# Binding an acidic edge and a shallow nonpolar patch on an HPt domain

This site on an HPt domain-containing protein from Planctomycetaceae combines a cluster of carboxylates, a nonpolar patch, and a helix face where glycine and alanine sit beside histidine and glutamine. A binder has to cover the nonpolar surface while compensating the polar groups for any water it displaces.

Target sequence: MLNALENTPVRSAYCDDEDFQELIEMFVDGIEEKKQILSQTVCSEQIDQLQTLAHQLKGAGAGYGFHELSQLSAQLEEACKSEDRIEIAQQKELLLHHLSRVVV

Starting minibinder, 93 residues: QSLAEELLALVPPKLLRVWRRNFRNFVRRREGPDVEVDIIETVEVDEDGILIIRLTSRIGDDEYIGEMHIEVFPGNTATVVGLRLYRRRRSSQ

Computed backbone of the complex, before any changes:
Amino acid sequence: MLNALENTPVRSAYCDDEDFQELIEMFVDGIEEKKQILSQTVCSEQIDQLQTLAHQLKGAGAGYGFHELSQLSAQLEEACKSEDRIEIAQQKELLLHHLSRVVV
Amino acid sequence: QSLAEELLALVPPKLLRVWRRNFRNFVRRREGPDVEVDIIETVEVDEDGILIIRLTSRIGDDEYIGEMHIEVFPGNTATVVGLRLYRRRRSSQ
């Protein structure tokens, strides 16, 4: 159920490291655009595009210290490779919810 | 032009400006706010096709290194996939 989804803010593993703060801020400032693209990508017609976005978020999550984001993105990417439309829709919703929780 | 130079041209300029600024601040936090940070910038592409942008500054016996790893995809999207900032002591020989 959507009511059971976590609403706790998600911070980078580097959030207490001054050396990475501005880079994290730049990534987080771009999150809203990624959410819009993700939500607008139609699963049934744009699986390749969705797979590419998921792959990019997987890499960026690892790079900026958002490891759960990277894990969820990997799950969506794998669903896209399998062309499992039910799983794609589920993983896309989980990823969108997670992105809404990401903060500086 | 080399592959590294071609891929570097696809990296957003703002990302590079923020990266260089963060690197200078990383050095200044350890050496002092007024230190002059001279940067040697090198770019290379590794065996997996990842662009590595490395910043190096030498101050006394210390070497400061920042590495940004970037994956560039078809459609010219550049994604940061790794970030490292570290100091190492140079051998005095």
């Amino acid at each position: 159920m959507l009511n059971a989804l976590e609403n706790t803010p998600v911070r980078s593993a580097y959030c207490d490291d001054e050396d990475f703060q501005e880079l994290i801020e730049m990534f987080v400032d771009g999150i809203e655009e990624k959410k819009q693209i993700l939500s607008q990508t139609v699963c049934s017609e744009q699986i390749d595009q969705l797979q590419t976005l998921a792959h990019q978020l997987k890499g960026a999550g690892a790079g900026y210290g958002f490891h759960e984001l990277s894990q969820l993105s990997a799950q969506l990417e794998e669903a896209c490779k399998s062309e499992d439309r039910i799983e794609i829709a589920q993983q896309k919703e989980l990823l969108l919810h997670h992105l809404s929780r990401v903060v500086v | 032009q080399s592959l590294a130079e071609e891929l570097l041209a696809l990296v957003p300029p703002k990302l590079l400006r923020v990266w260089r600024r963060n690197f200078r601040n990383f050095v200044r936090r350890r050496e002092g706010p007024d230190v002059e940070v001279d940067i040697i910038e090198t770019v290379e592409v590794d065996e997996d096709g990842i662009l590595i942008i490395r910043l190096t500054s030498r101050i006394g016996d210390d070497e400061y290194i920042g590495e940004m790893h970037i994956e560039v995809f078809p459609g010219n999207t550049a994604t940061v996939v790794g970030l490292r900032l570290y100091r190492r002591r140079r051998s005095s020989q």

All structures and binding outcomes here are predicted computationally, not measured.

The binder's second helix lies against target Glu18, Asp19, Glu22, Leu23 and Met26. Its third and fourth strands cover the target from His55 to Tyr64 and reach Phe20. Each variant is built on, and compared with, the best design so far, called the template.

## The contact helix and the periphery

Combining p.Val18Arg and p.Asn22Lys is expected to hurt badly. In the template's helix, Val18 rests on target Glu22, Leu23 and Met26, while Asn22 touches target Leu23 and hydrogen-bonds to the Asp19 backbone. The variant cannot be placed reliably on the target. Long, charged side chains may fit poorly over Leu23 despite the nearby acids, though neither mutation is tested alone.

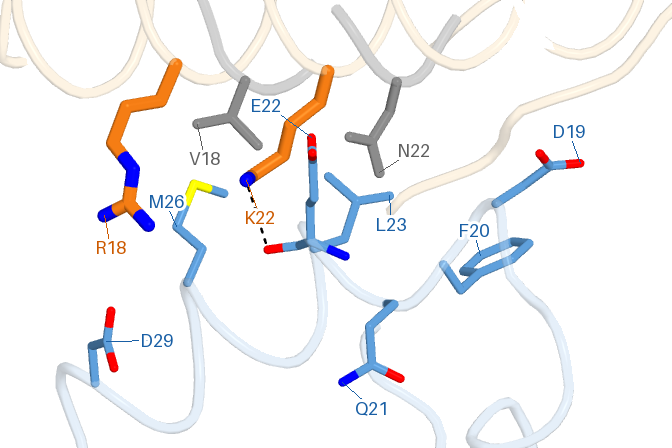
The mutations p.Val18Arg and p.Asn22Lys near target Asp19, Glu22, Leu23 and Met26, with old side chains gray, new ones orange and target residues blue. Only one of the repeated predictions is pictured each time, with dashes for its possible hydrogen bonds; some don't hold up in repeat predictions, and the text doesn't count them.

With p.Asp46Asn, predicted affinity is essentially unchanged. This position on the binder's first strand makes no lasting target contact with either side chain, and the template keeps aspartate.

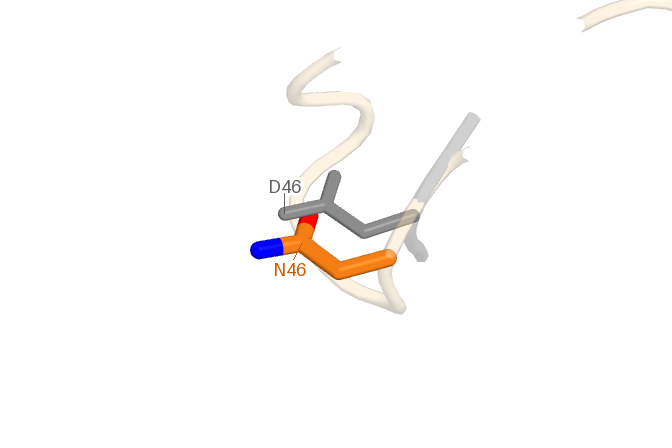
The p.Asp46Asn site, with no target residue close enough to draw.

The pair p.Lys14Gln and p.Gly75Asn performs about like the template in silico and is not kept. Neither original residue engages the target steadily. Gln14 in the binder's helix only grazes target Met26, and Asn75 in a binder loop just reaches target Gln56.

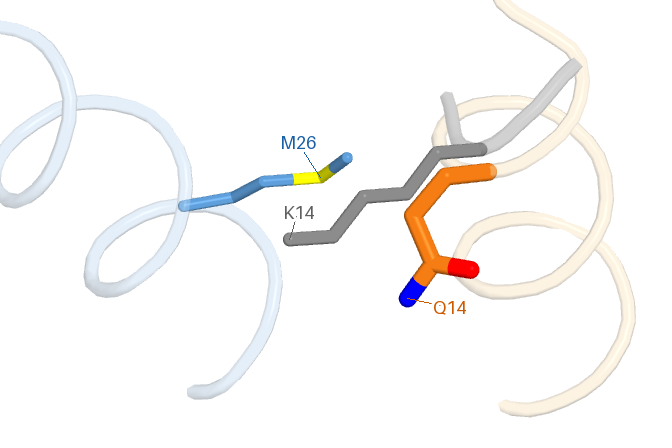
The mutation p.Lys14Gln beside target Met26.

Together, p.Trp19Phe and p.Asn22Gln leave predicted affinity about level, so the template stands. The smaller ring at binder position 19 loses most of its contact with target Leu23. Binder Gln22 hydrogen-bonds to the backbone of target Glu18 and Asp19 and lies against Glu22 and Leu23. A gain and a loss may cancel, or both may be minor.

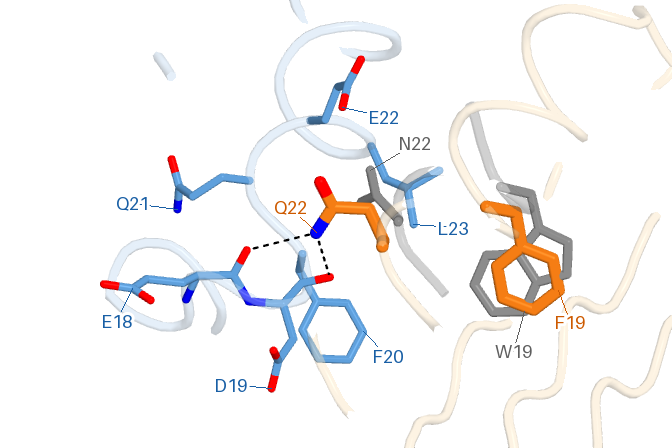
The mutations p.Trp19Phe and p.Asn22Gln with target Glu18, Asp19, Glu22 and Leu23.

## The sheet opposite target His55 to Gly59

With p.Phe73Asp and p.Gly75Asn, the modelled interface improves, and both mutations enter the template. On the binder's third strand, Phe73 lies against target His55 and Gln56, whereas Asp73 hydrogen-bonds to Gln56. Binder Asn75 brushes target Thr52, and binder Thr79 loses its Gln56 contact. A polar partner plausibly suits this polar spot better than a phenyl ring. The earlier neutral variant containing Asn75 points toward Asp73 as the cause, but Asp73 is never tested alone.

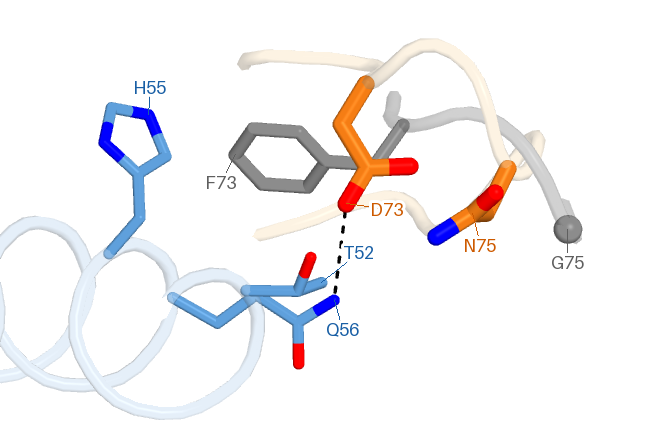
The mutations p.Phe73Asp and p.Gly75Asn facing target Thr52, His55 and Gln56.

Predicted affinity falls sharply with p.Val81Tyr. On the binder's fourth strand, both side chains sit on target Gly59. Glycine lets a partner come right up to the helix backbone, so there is probably little room for a ring, although the contacts alone do not explain the drop.

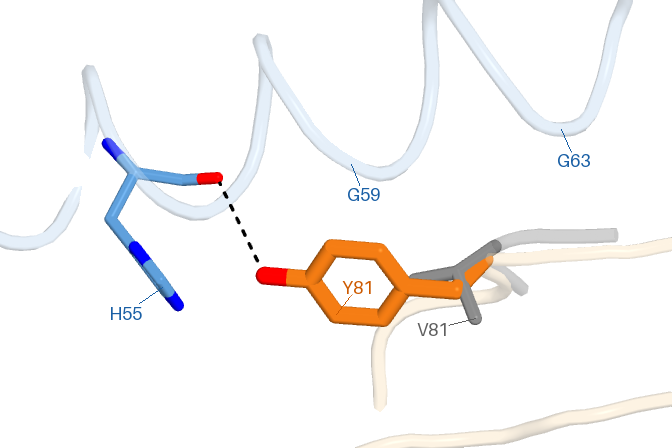
The mutation p.Val81Tyr opposite target His55, Gly59 and Gly63.

## Around the acidic edge and the nonpolar patch

On its own, p.Lys14Gln makes no appreciable difference in silico. Neither side chain holds a target contact from this helix position, and the binder retains Lys14.

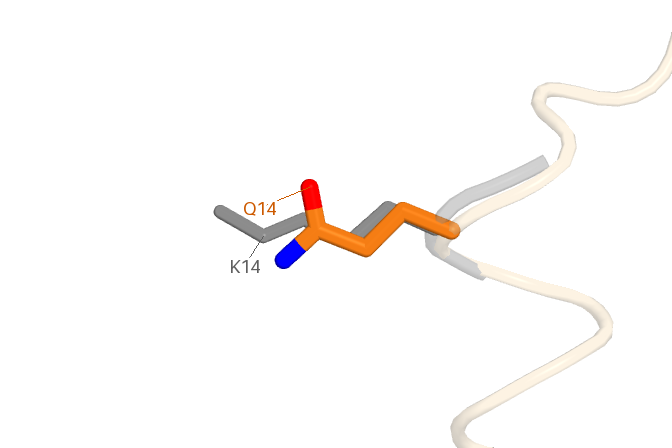
The p.Lys14Gln site, with no target residue near enough to show.

The p.Asn22Tyr variant is expected to be a weaker binder. Tyrosine trades the hydrogen bond to the target's Asp19 backbone for one to Asp17, and lies against Asp19, Phe20 and Leu23. The binder shifts, gaining contacts that include a salt bridge from its Lys14 to target Glu22. However, its Phe26 and Arg30 let go of target Asp19, and its Arg29 stops packing against target Glu18. Accommodating the ring seems to cost more than the new contacts repay.

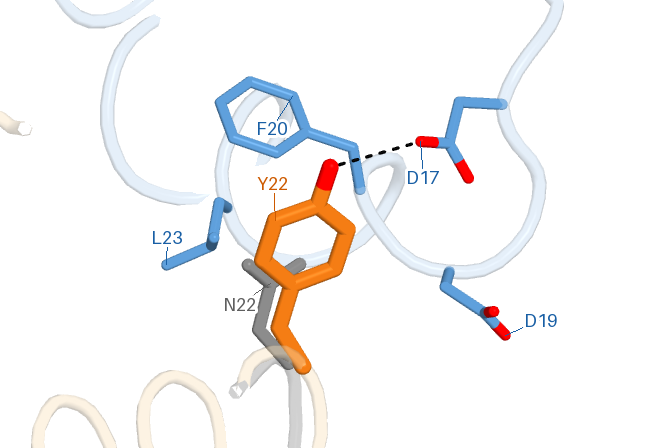
The mutation p.Asn22Tyr near target Asp17, Asp19, Phe20 and Leu23, with the old binder laid onto the new pose.

A variant carrying p.Arg30Glu and p.Val81Ser greatly underperforms in silico. Binder position 30 loses its salt bridge to target Asp19, while binder Ser81 still meets target Gly59. Charge repulsion and a poorly satisfied hydroxyl are both plausible costs, and this pair cannot separate them.

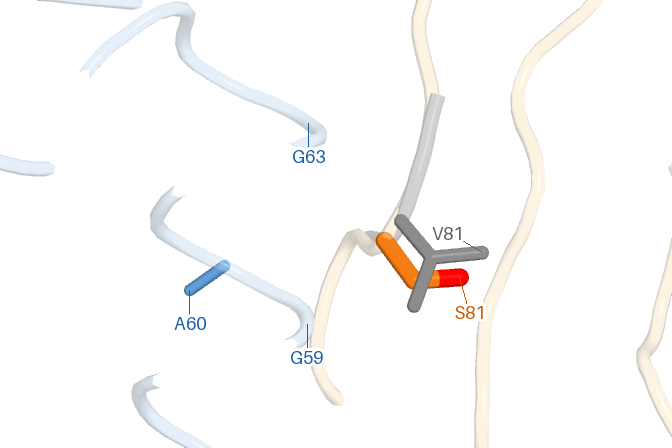
The mutation p.Val81Ser with target Gly59, Ala60 and Gly63.

Pairing p.Arg21Lys with p.Val80Trp is expected to hurt severely. In the template, Arg21 forms a salt bridge with target Glu22, and Val80 rests against target Tyr64. The variant yields no trustworthy binding pose. Since lysine preserves the charge, tryptophan's bulk is the likelier culprit, but that is an inference.

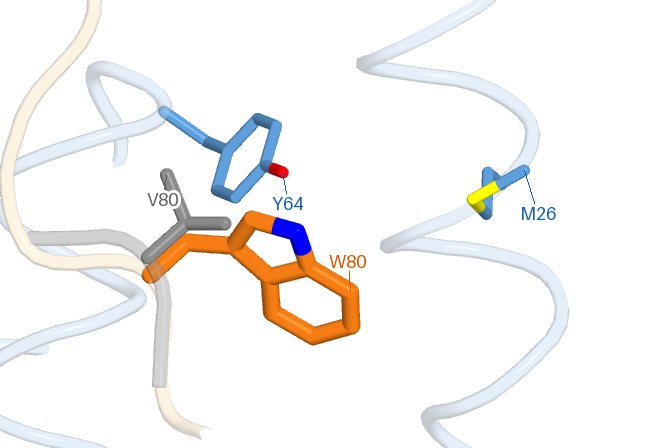
The mutation p.Val80Trp near target Met26 and Tyr64.

The modelled interface deteriorates markedly with p.Leu83Tyr. From the binder's fourth strand, both residues contact target Phe20, Leu23 and Tyr64, and binder Met68 even gains a contact with Leu23. The contacts therefore do not explain the result. Possibly this nonpolar patch cannot comfortably take a rigid ring with a hydroxyl.

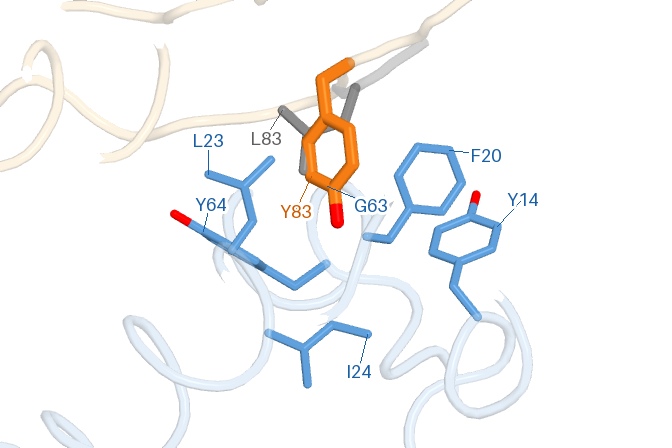
The mutation p.Leu83Tyr among target Tyr14, Phe20, Leu23 and Tyr64.

With p.Arg29Tyr, predicted affinity falls steeply. Arg29 in the binder's helix forms salt bridges with target Glu18 and Asp19, and also lies along Glu18 and hydrogen-bonds to its backbone. Tyrosine makes no persistent target contact. As a single mutation, this is good evidence that the acidic edge favors a long, positively charged partner.

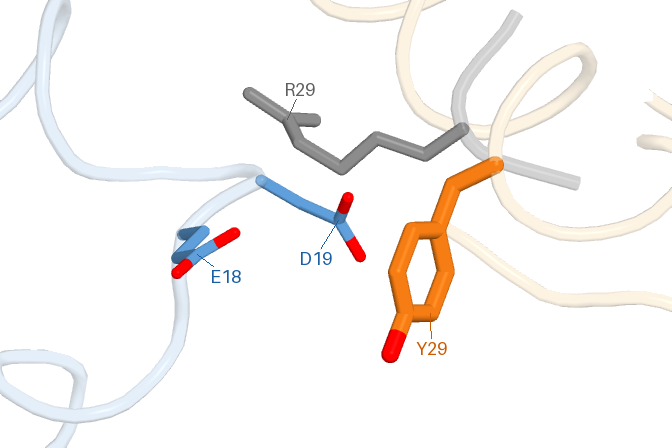
The mutation p.Arg29Tyr beside target Glu18 and Asp19.

## Helix and sheet around target Leu23 and Tyr64

The variant with p.Asn22Val and p.Val80Trp is expected to be a much weaker binder. Binder Val22 touches target Glu22 and Leu23 but lacks the hydrogen bond to Asp19. Binder Trp80 still meets target Tyr64, yet along the same strand Leu83 loses target Tyr64 and Leu85 loses target Phe20. The indole may prop the strand away, though Val22 could also contribute.

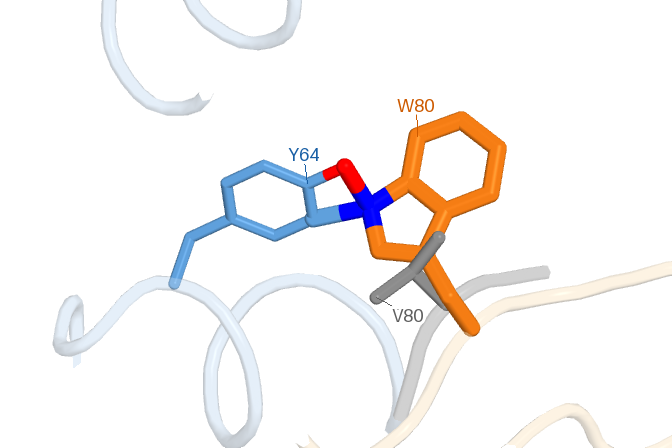
The mutation p.Val80Trp against target Tyr64.

By itself, p.Val80Phe underperforms heavily in silico. Valine's packing against target Tyr64 gives way to glancing contacts with Gln56, Ala60 and Tyr64. Binder Asp73 loses its hydrogen bond to target Gln56, and binder Glu71 and Thr79 stop packing against target His55 and Ala60, respectively. This supports the idea that bulk at position 80 unseats the sheet.

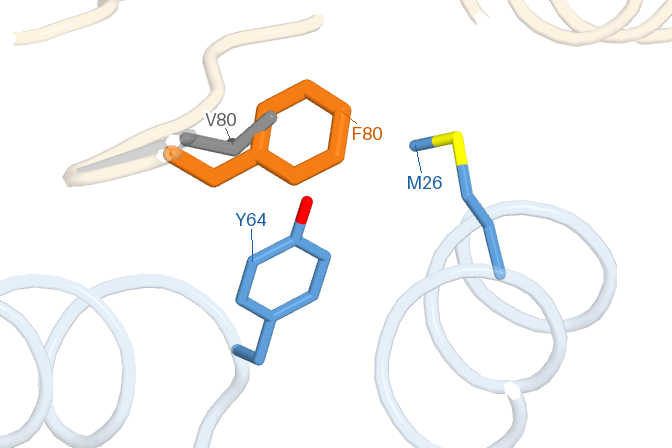
The mutation p.Val80Phe near target Met26 and Tyr64, with the old binder laid onto the new pose.

Predicted affinity falls a long way with p.Trp19Ile and p.Leu85Val. The template's Trp19 covers target Leu23, and its Leu85 reaches target Asp19 and Phe20. No dependable complex emerges for the variant. Both replacements are smaller and beta-branched, so lost packing is plausible, but their separate effects are unknown.

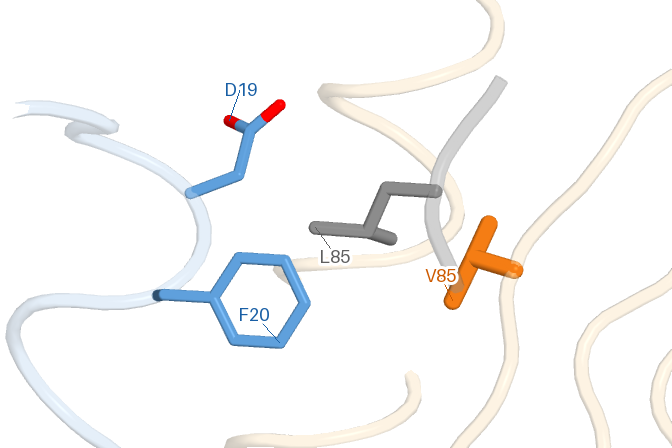
The mutation p.Leu85Val beside target Asp19 and Phe20.

The p.Asn22Thr variant outperforms the template in silico and replaces it. Threonine stays against target Leu23 while giving up the hydrogen bond to the Asp19 backbone. Binder Val18 gains contact with target Leu23, and binder Leu85 loses target Asp19. The hydrogen bond appears dispensable, and a compact side chain may let the helix settle better over Leu23. Similarly shaped valine appears only alongside Trp80, so it offers no fair comparison.

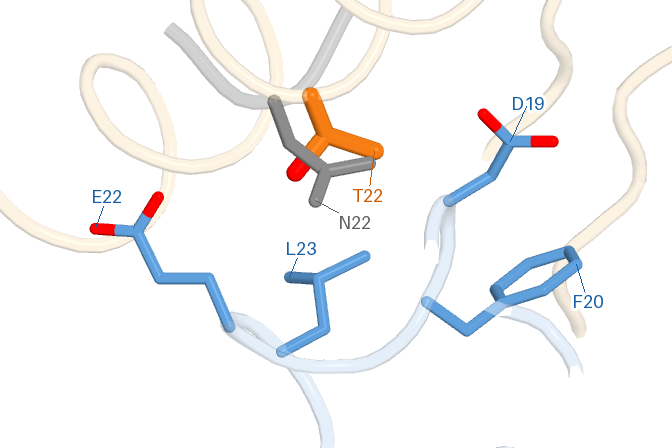
The mutation p.Asn22Thr with target Asp19, Phe20, Glu22 and Leu23.

## The whole interface

The best design carries p.Asn22Thr, p.Phe73Asp and p.Gly75Asn. Its interface is confidently modelled, and it is expected to be a much stronger binder than the starting design.

Final sequence: QSLAEELLALVPPKLLRVWRRTFRNFVRRREGPDVEVDIIETVEVDEDGILIIRLTSRIGDDEYIGEMHIEVDPNNTATVVGLRLYRRRRSSQ

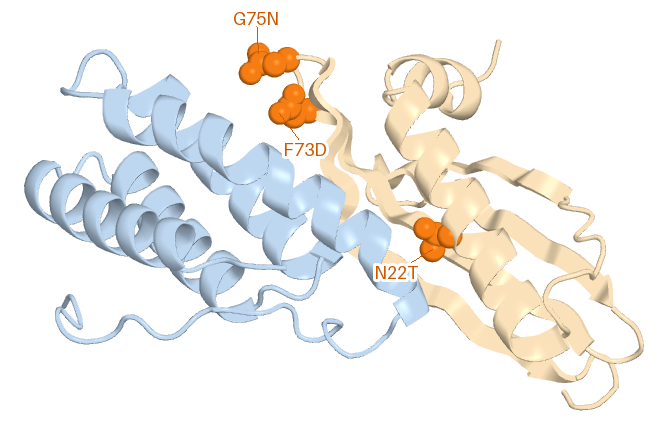
The final complex, with the target pale blue, the binder pale orange and side chains that differ from the start as orange spheres.

The predictions favor positive charge along the target's acidic edge: binder Arg29 against Glu18 and Asp19, Arg30 against Asp19, and Arg21 against Glu22. The evidence is most direct for Arg29. Over target Leu23 and Met26, they favor compact Thr22 among the binder's nonpolar Leu15, Val18 and Trp19. At target His55 and Gln56, the favored design offers hydrogen bonds from Glu71 and Asp73.

On the fourth strand, the models prefer modest aliphatic side chains: Val80 on target Tyr64, Val81 on target Gly59, and Leu83 and Leu85 around target Phe20. They argue against aromatic replacements at binder positions 22, 29, 80, 81 and 83. With less certainty, because the mutations come in pairs, they also disfavor placing charges over target Leu23, reversing the charge of binder Arg30, and trimming binder Trp19 and Leu85.